Designing a minibinder against a Saprolegnia bZIP transcription factor

An arginine set among the largely hydrophobic side chains of several strands is the most distinctive residue of this site on a bZIP transcription factor from Saprolegnia. The rest of the site is mostly helical. Every structure and outcome here reflects how a computer model sees the interface, and none comes from an experiment.

The target sequence, possibly a single domain of the protein: MSIYEGQHKTHPRRLQQCRINQQKYRAQATAAMERLHNQVQSLLTETARLQGRLEWLHQAPTRGTVVARAFFAAFRHGLDGATAFVQTRMSPTLRFQGTGDLTAFVDHWRRYAQLEMTARAIEAVFLDETSGELLHCIGQLRLHLDAKSVQGIFPSLPLTSAAYTSLVTATLELPLVVRLIVHDDVVTAVDVDIGWASCVVRRLASAADAADVLLDVVRP

The starting binder, 67 residues long: STRELMRRLRREFRRRLTRVIEAIRENADQLSEETLEALAEGIDEAFRAFGRLQFRLGRLADAEDAA

The predicted pose of the binder on its target:
């Protein structure tokens, strides 16, 4: 997946070389977005196939879906009230976002002030006896931002910017996807995808301001 | 190893997506509202697709660790 087109030919002239490099950078960014878009389409197609199979089975609730519903009940408002679930239903070796751990997961929620997380669809896919079930949860994240949360979520955003001013009093409705692995009634992996870009672009007055905000979402 | 692959892919994904967002910033005056919204939707989809890929690779990495 690490595809980078190296430059095979160079000219010695500095001004022409600078312009060629800038054009190459923009072309590489566009190409990278297209490649990622193709991966998105492939994975969406696979997800649609799995959803169709589940709908055909008219699936009864599984043990994994019970745990997933309990997850959303426990974390409805972030960490407040979630201690028991963390202690009894989350693995000490939890994988968060692929490379993080349980501490990273807990720290993820500390950045938010007031929130409400809800699920509107929970779909279970049985993996195997050793891995358990994949729970694909589609829902919504409502965030009531304040100065603390904006500074925590967007640490590079200047306090004097128009974007900061717009966000510190905002209530955002964000698309949410949570993926869980549940094995023996214990969550062993969590992935949280929040649809920041569409919401930020719609709420902010300028593309430049939106880009500044989104750079923090991508970076750490 | 699969974990090493995951870390490299995450780093590369973040680098490439950062360049796309920087390109949006640099060309802000030339982007229509419709184009910007389409790019934003693509960014959200790219995050979701990468998250799914990362999740699948995480399962393979867990299997390798258990072996």

The binder has two helices joined by a loop. The first lies against target residues Ala211, Leu215 and Val218, while the second runs past the target's Ala197 to the strands around that arginine, Arg179. Each round makes replacements in the best binder so far, the current lead, and is judged against it.

1. Arg25Asp is predicted to be severely damaging. In the binder's first helix, Arg25 rests on the target's Ala208 and Ala211 and forms a salt bridge with its Asp212. The variant cannot be placed reliably, but a short, negative side chain would presumably give up that packing and repel Asp212. The starting design stays in front.

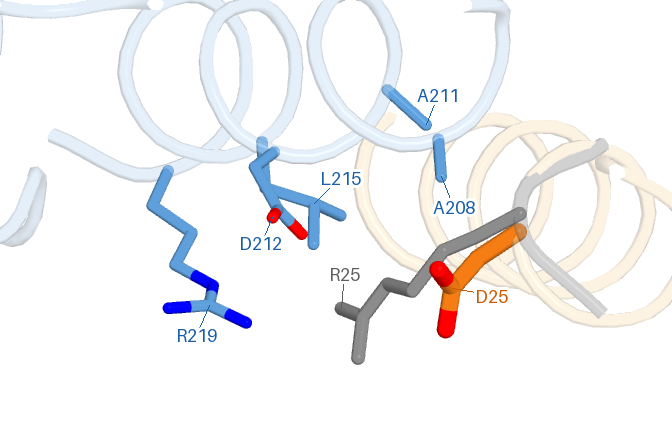
Arg25Asp overlaid on the earlier pose near target Ala208, Ala211 and Asp212, with the old side chain gray, the new one orange and target residues blue. Throughout, dashed lines are the polar contacts of just the one model drawn; only those that persist from model to model count as bonds in the text.

2. With Glu26Ile + Phe55Tyr, predicted affinity decreases sharply, and both are dropped. Binder Glu26 has no consistent partner, whereas Phe55 in the second helix nestles among target residues including Leu134, Arg179, Ile181 and Ala189. An added hydroxyl might fit that mostly nonpolar patch poorly, though the variant's position is uncertain and either replacement could be responsible.

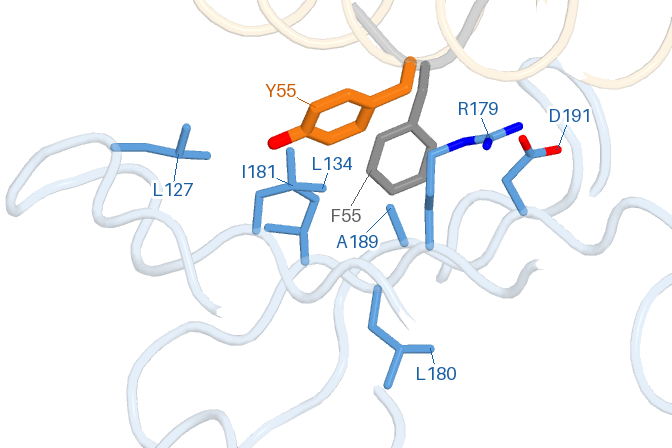
Phe55Tyr overlaid on the earlier pose, with target Leu134, Arg179, Ile181 and Ala189.

3. Thr18Ile + Arg48Phe brings a predicted gain and becomes the current lead. Binder Thr18 only grazes the target's Leu215, but isoleucine packs against it. At binder position 48, arginine lies against target Asp193, while phenylalanine also covers Pro175, Val177, Ile194 and Gly195. Both replacements offer nonpolar surface to nonpolar partners, so they cannot be credited separately here. The binder also shifts, bringing its Asn27 and Leu31 onto target Met33 and its Phe47 away from target Val218.

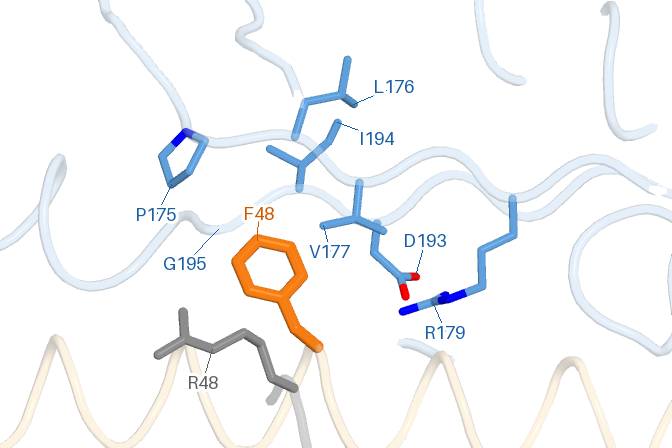
Arg48Phe with target Pro175, Val177, Asp193, Ile194 and Gly195.

4. Ala23Gly is predicted to be advantageous and is carried forward. This first-helix position scarcely reaches the target's Leu36 with either residue, so the contacts offer no explanation. Glycine usually destabilizes a helix, which makes this a poor basis for a general rule.

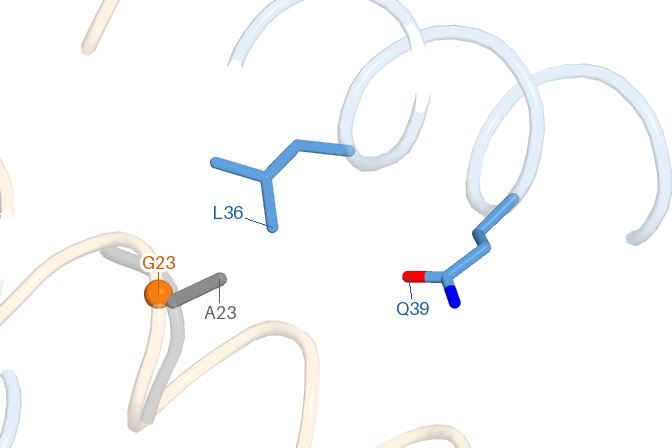
Ala23Gly beside target Leu36 and Gln39.

5. For Leu36Val + Ala49Ser, predicted affinity increases, and the pair joins the current lead. In the binder's second helix, Val36 keeps leucine's contacts with target Val201 and Ala207. Binder Ser49 retains alanine's packing on target Thr47 and adds hydrogen bonds to Gln51. A small hydroxyl suits a neighboring amide, making serine the more obvious contributor, although it is not tested alone.

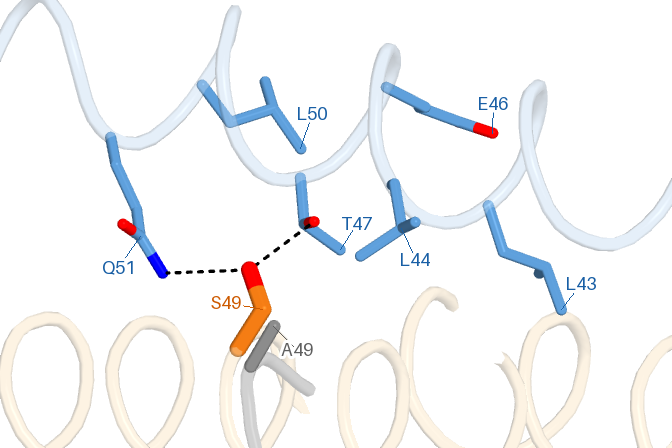
Ala49Ser with target Thr47 and Gln51.

6. Arg25Tyr + Glu37Gln gives a large predicted loss and is discarded. The binder's new tyrosine gives up the salt bridge to target Asp212 and instead hydrogen-bonds to the backbone of Val201 and Leu204. Binder Gln37 hydrogen-bonds to target Arg202, against which the glutamate packed. The binder moves, and its Leu17 and Ile18 lose their hold on target Val218. As in round 1, removing Arg25 may unseat the first helix, though the second replacement clouds that inference.

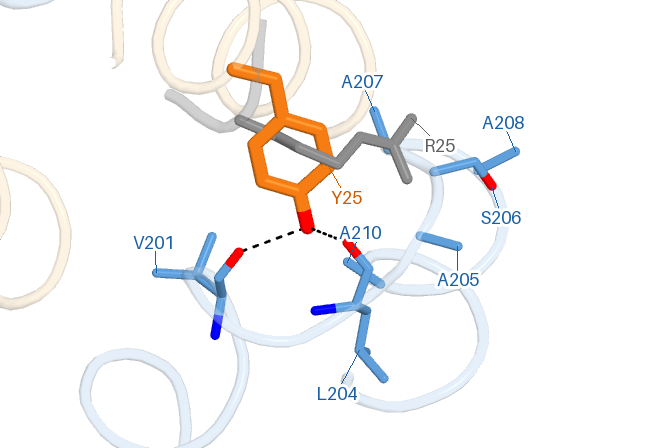
Arg25Tyr with target Val201, Leu204, Ser206 and Ala207.

7. The predicted effect of Arg14Tyr + Gln30Asn is negative, so the current lead stands. Binder Arg14 hydrogen-bonds to the backbone of target Val218, whereas tyrosine simply lies against Val218 and Pro220. In the binder's loop, Asn30 trades glutamine's hydrogen bond to the target's Ala29 backbone for one to its Tyr25. The binder's Arg16 also loses a hydrogen bond to target Ser42. The new packing apparently fails to repay the lost bonds.

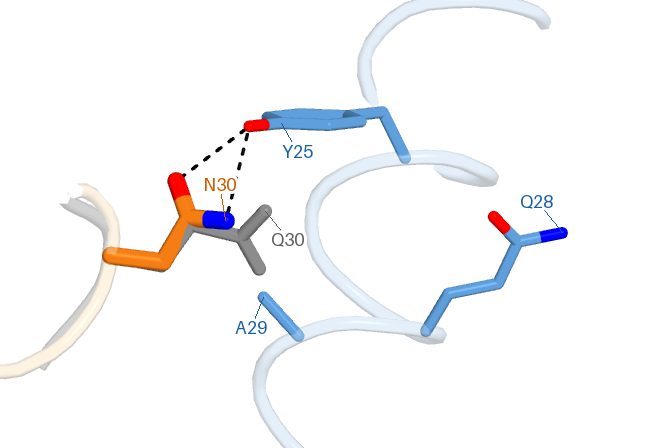
Gln30Asn near target Tyr25, Gln28 and Ala29.

8. Phe48Leu + Asp62Phe is predicted to be strongly damaging and is not kept. Binder Leu48 still meets target Pro175, Val177 and Asp193, but loses Ile194, Gly195 and a backbone hydrogen bond with Arg179. Near the binder's C terminus, Phe62 exchanges aspartate's salt bridge with target Arg95 for packing on Leu127, Ser131 and Ile181. The smaller side chain at 48, the missing charge at 62, or both could account for the result.

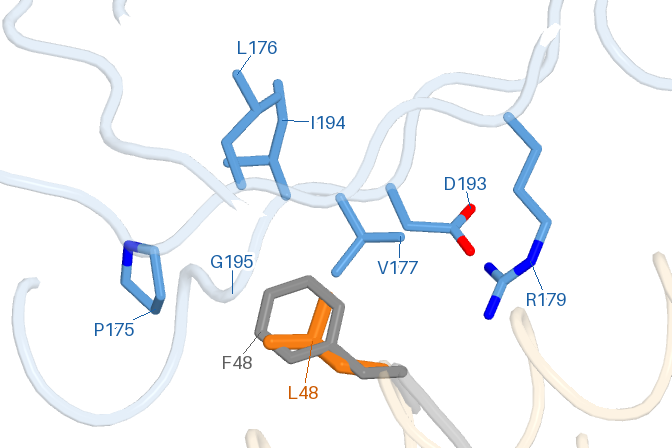
Phe48Leu with target Pro175, Val177, Asp193, Ile194 and Gly195.

9. Arg19Tyr + Phe47His produces a predicted loss and is set aside. Binder Tyr19 packs against target Gln39, which arginine hardly reached, and binder His47 sits on target Asp193 as phenylalanine did. Neither contact explains the decline, but elsewhere the binder's Ser49 loses a hydrogen bond to target Gln51, suggesting an indirect disturbance.

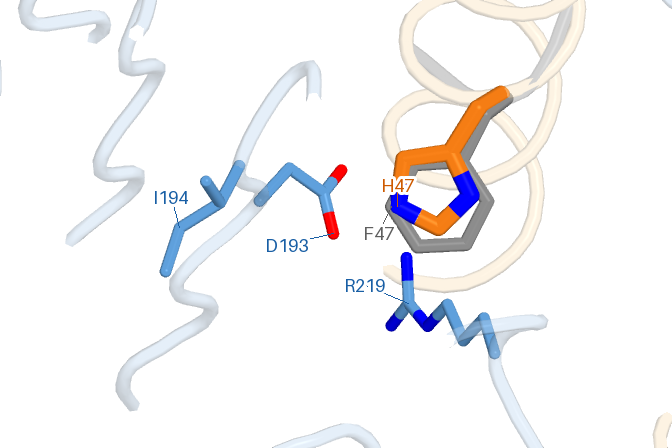
Phe47His near target Asp193, Ile194 and Arg219.

10. Ile18Val is predicted to be tolerated, with essentially no change, and isoleucine stays. The shorter binder side chain keeps target Leu215 but no longer reaches Val218 or Arg219. Those outer contacts therefore seem dispensable.

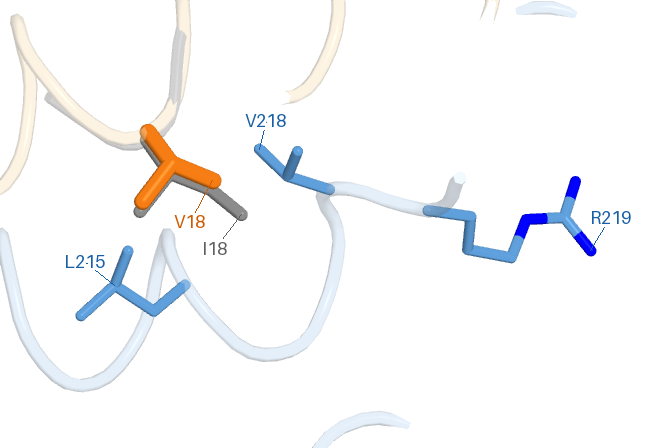
Ile18Val with target Leu215, Val218 and Arg219.

11. With Gly51Glu, predicted affinity decreases steeply, and glycine is retained. Binder Gly51 sits just at the edge of contact with target Arg179, Asp191 and Asp193. The variant has no trustworthy placement, but glutamate probably crowds the spot where the second helix passes the strands, and it would bring negative charge close to both aspartates.

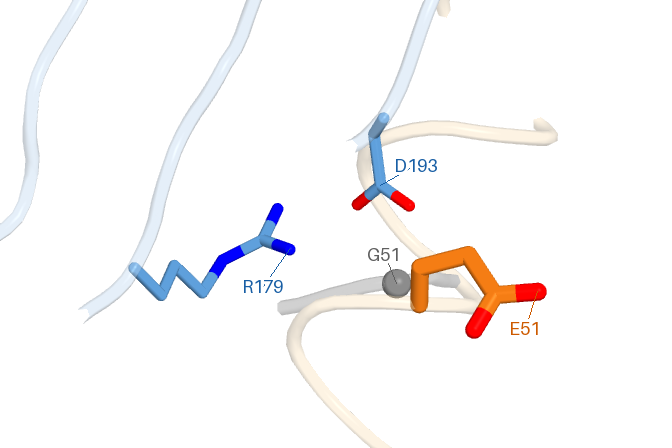
Gly51Glu beside target Arg179 and Asp193.

12. Arg10His + Glu41Arg is predicted to be damaging, leaving the current lead in place. Binder position 10 has no stable partner before or after. Binder Glu41 makes a backbone hydrogen bond with target Ser198 and a salt bridge with Arg202, while arginine loses both and only brushes Ser198. Reversing the charge next to Arg202 is the likelier cause.

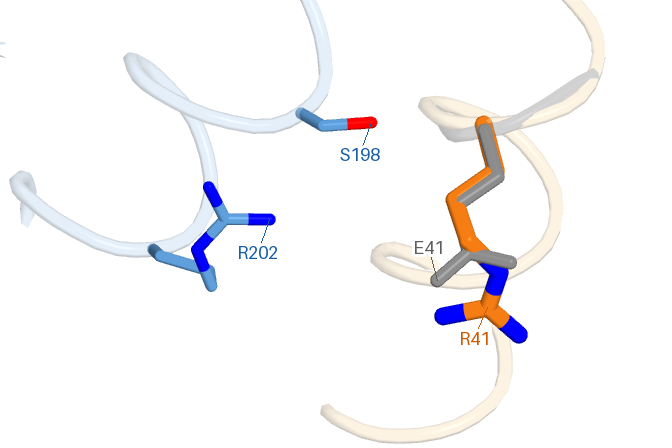
Glu41Arg with target Ser198 and Arg202.

13. Phe48Arg + Ser49Ala results in a large predicted loss and is rejected. These reversions to the starting residues remove the binder's ring from target Pro175 and Val177 and its hydroxyl from target Gln51. No dependable arrangement emerges for the variant, so the importance of those contacts is an inference.

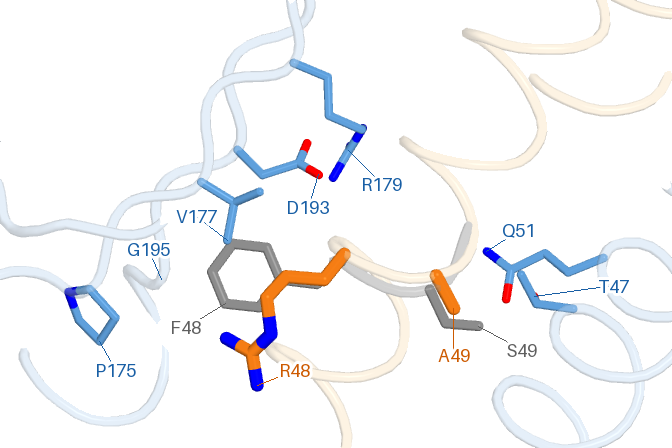
Phe48Arg + Ser49Ala with target Thr47, Gln51, Pro175, Val177 and Asp193.

14. Gln30Arg + Arg59Ala yields a large predicted gain and takes over as the current lead. In the binder's loop, Arg30 gives up glutamine's hydrogen bond to the target's Ala29 backbone but spreads along its Tyr25, Gln28 and Ala29, as a long side chain can. Binder Ala59 largely withdraws from target Ile181, where arginine packed, and binder Arg52 gains a salt bridge with target Glu123. Broader loop packing and the removal of a charge from a nonpolar patch are both plausible causes.

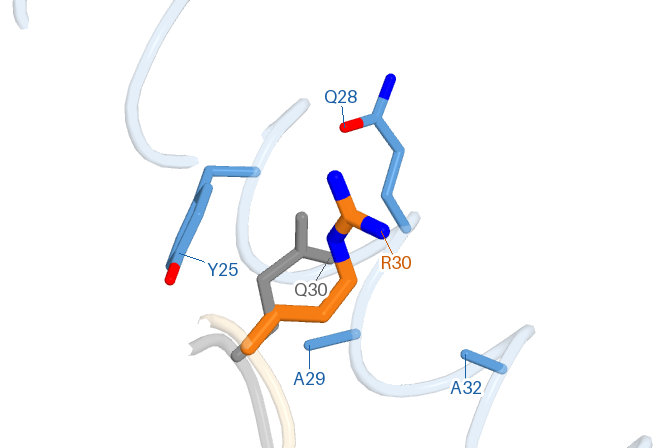
Gln30Arg with target Tyr25, Gln28, Ala29 and Ala32.

15. The predicted effect of Val36Ala + Glu41Asp is neutral, and neither is adopted. Binder Ala36 makes only faint contact with target Val201 and Ala207, where valine packed. Binder Asp41 hydrogen-bonds to target Ser198 and pairs with Arg202, a salt bridge that Glu41 lacks in the current lead. Either both replacements are harmless, or the ion pair offsets the thinner packing.

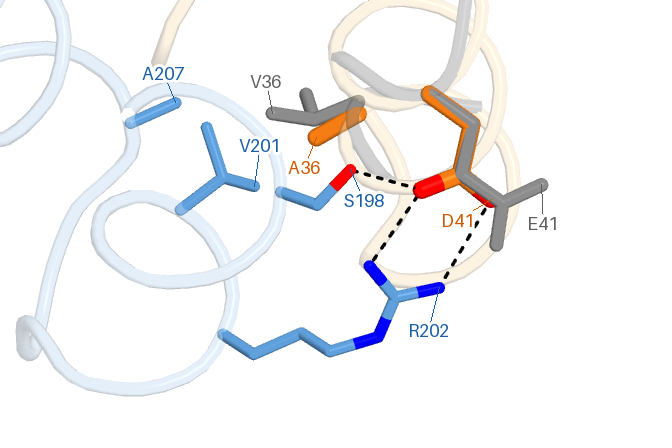
Val36Ala + Glu41Asp with target Ser198, Val201, Arg202 and Ala207.

16. Phe48Arg + Ser49Ala, now made in the current lead from round 14, again gives a predicted loss, though a smaller one, and is not kept. Binder Arg48 retains target Val177 and the backbone hydrogen bond with Arg179, but loses Pro175, Asp193, Ile194 and Gly195. Binder Ala49 packs on target Thr47 without bonding to Gln51, and the bridge from binder Arg52 to target Glu123 disappears. This supports keeping the ring and hydroxyl together, without showing which matters more.

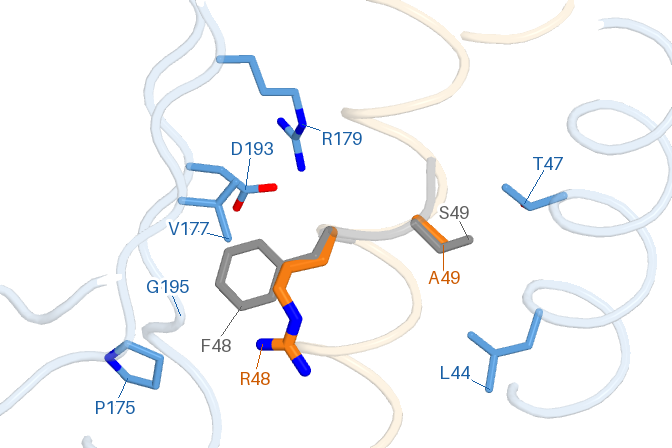
Phe48Arg + Ser49Ala with target Thr47, Pro175, Val177, Arg179 and Asp193.

The best design is the one from round 14, carrying Thr18Ile + Ala23Gly + Gln30Arg + Leu36Val + Arg48Phe + Ala49Ser + Arg59Ala. It is predicted to bind far better than the start, and its interface is modelled with confidence.

Its sequence: STRELMRRLRREFRRRLIRVIEGIRENADRLSEETVEALAEGIDEAFFSFGRLQFRLGALADAEDAA

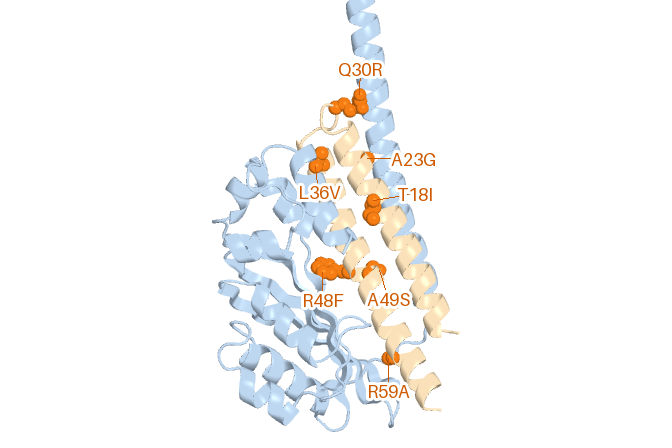
The whole final complex, with the target pale blue, the binder pale orange and side chains that differ from the start as orange spheres.

Along the binder's first helix, the predictions favor arginine at 25 facing target Asp212, and isoleucine or valine at 18 against target Leu215. On the second helix they favor phenylalanine at 48 over target Pro175 and Val177, serine at 49 beside target Gln51, glycine at 51, and an acidic residue at 41 near target Arg202. Binder arginine at 30 and alanine at 59 are favored as a pair. Binder Phe55 on the strands and Asp62 opposite target Arg95 look worth preserving, though each was changed only in combination. Binder Ile21 and Asp44 also make extensive contacts in the model but were never varied.

The predictions argue against an acid at binder position 25 or 51 and, less certainly, against a positive charge at 41, leucine or arginine at 48, and trading salt bridges for aromatic packing.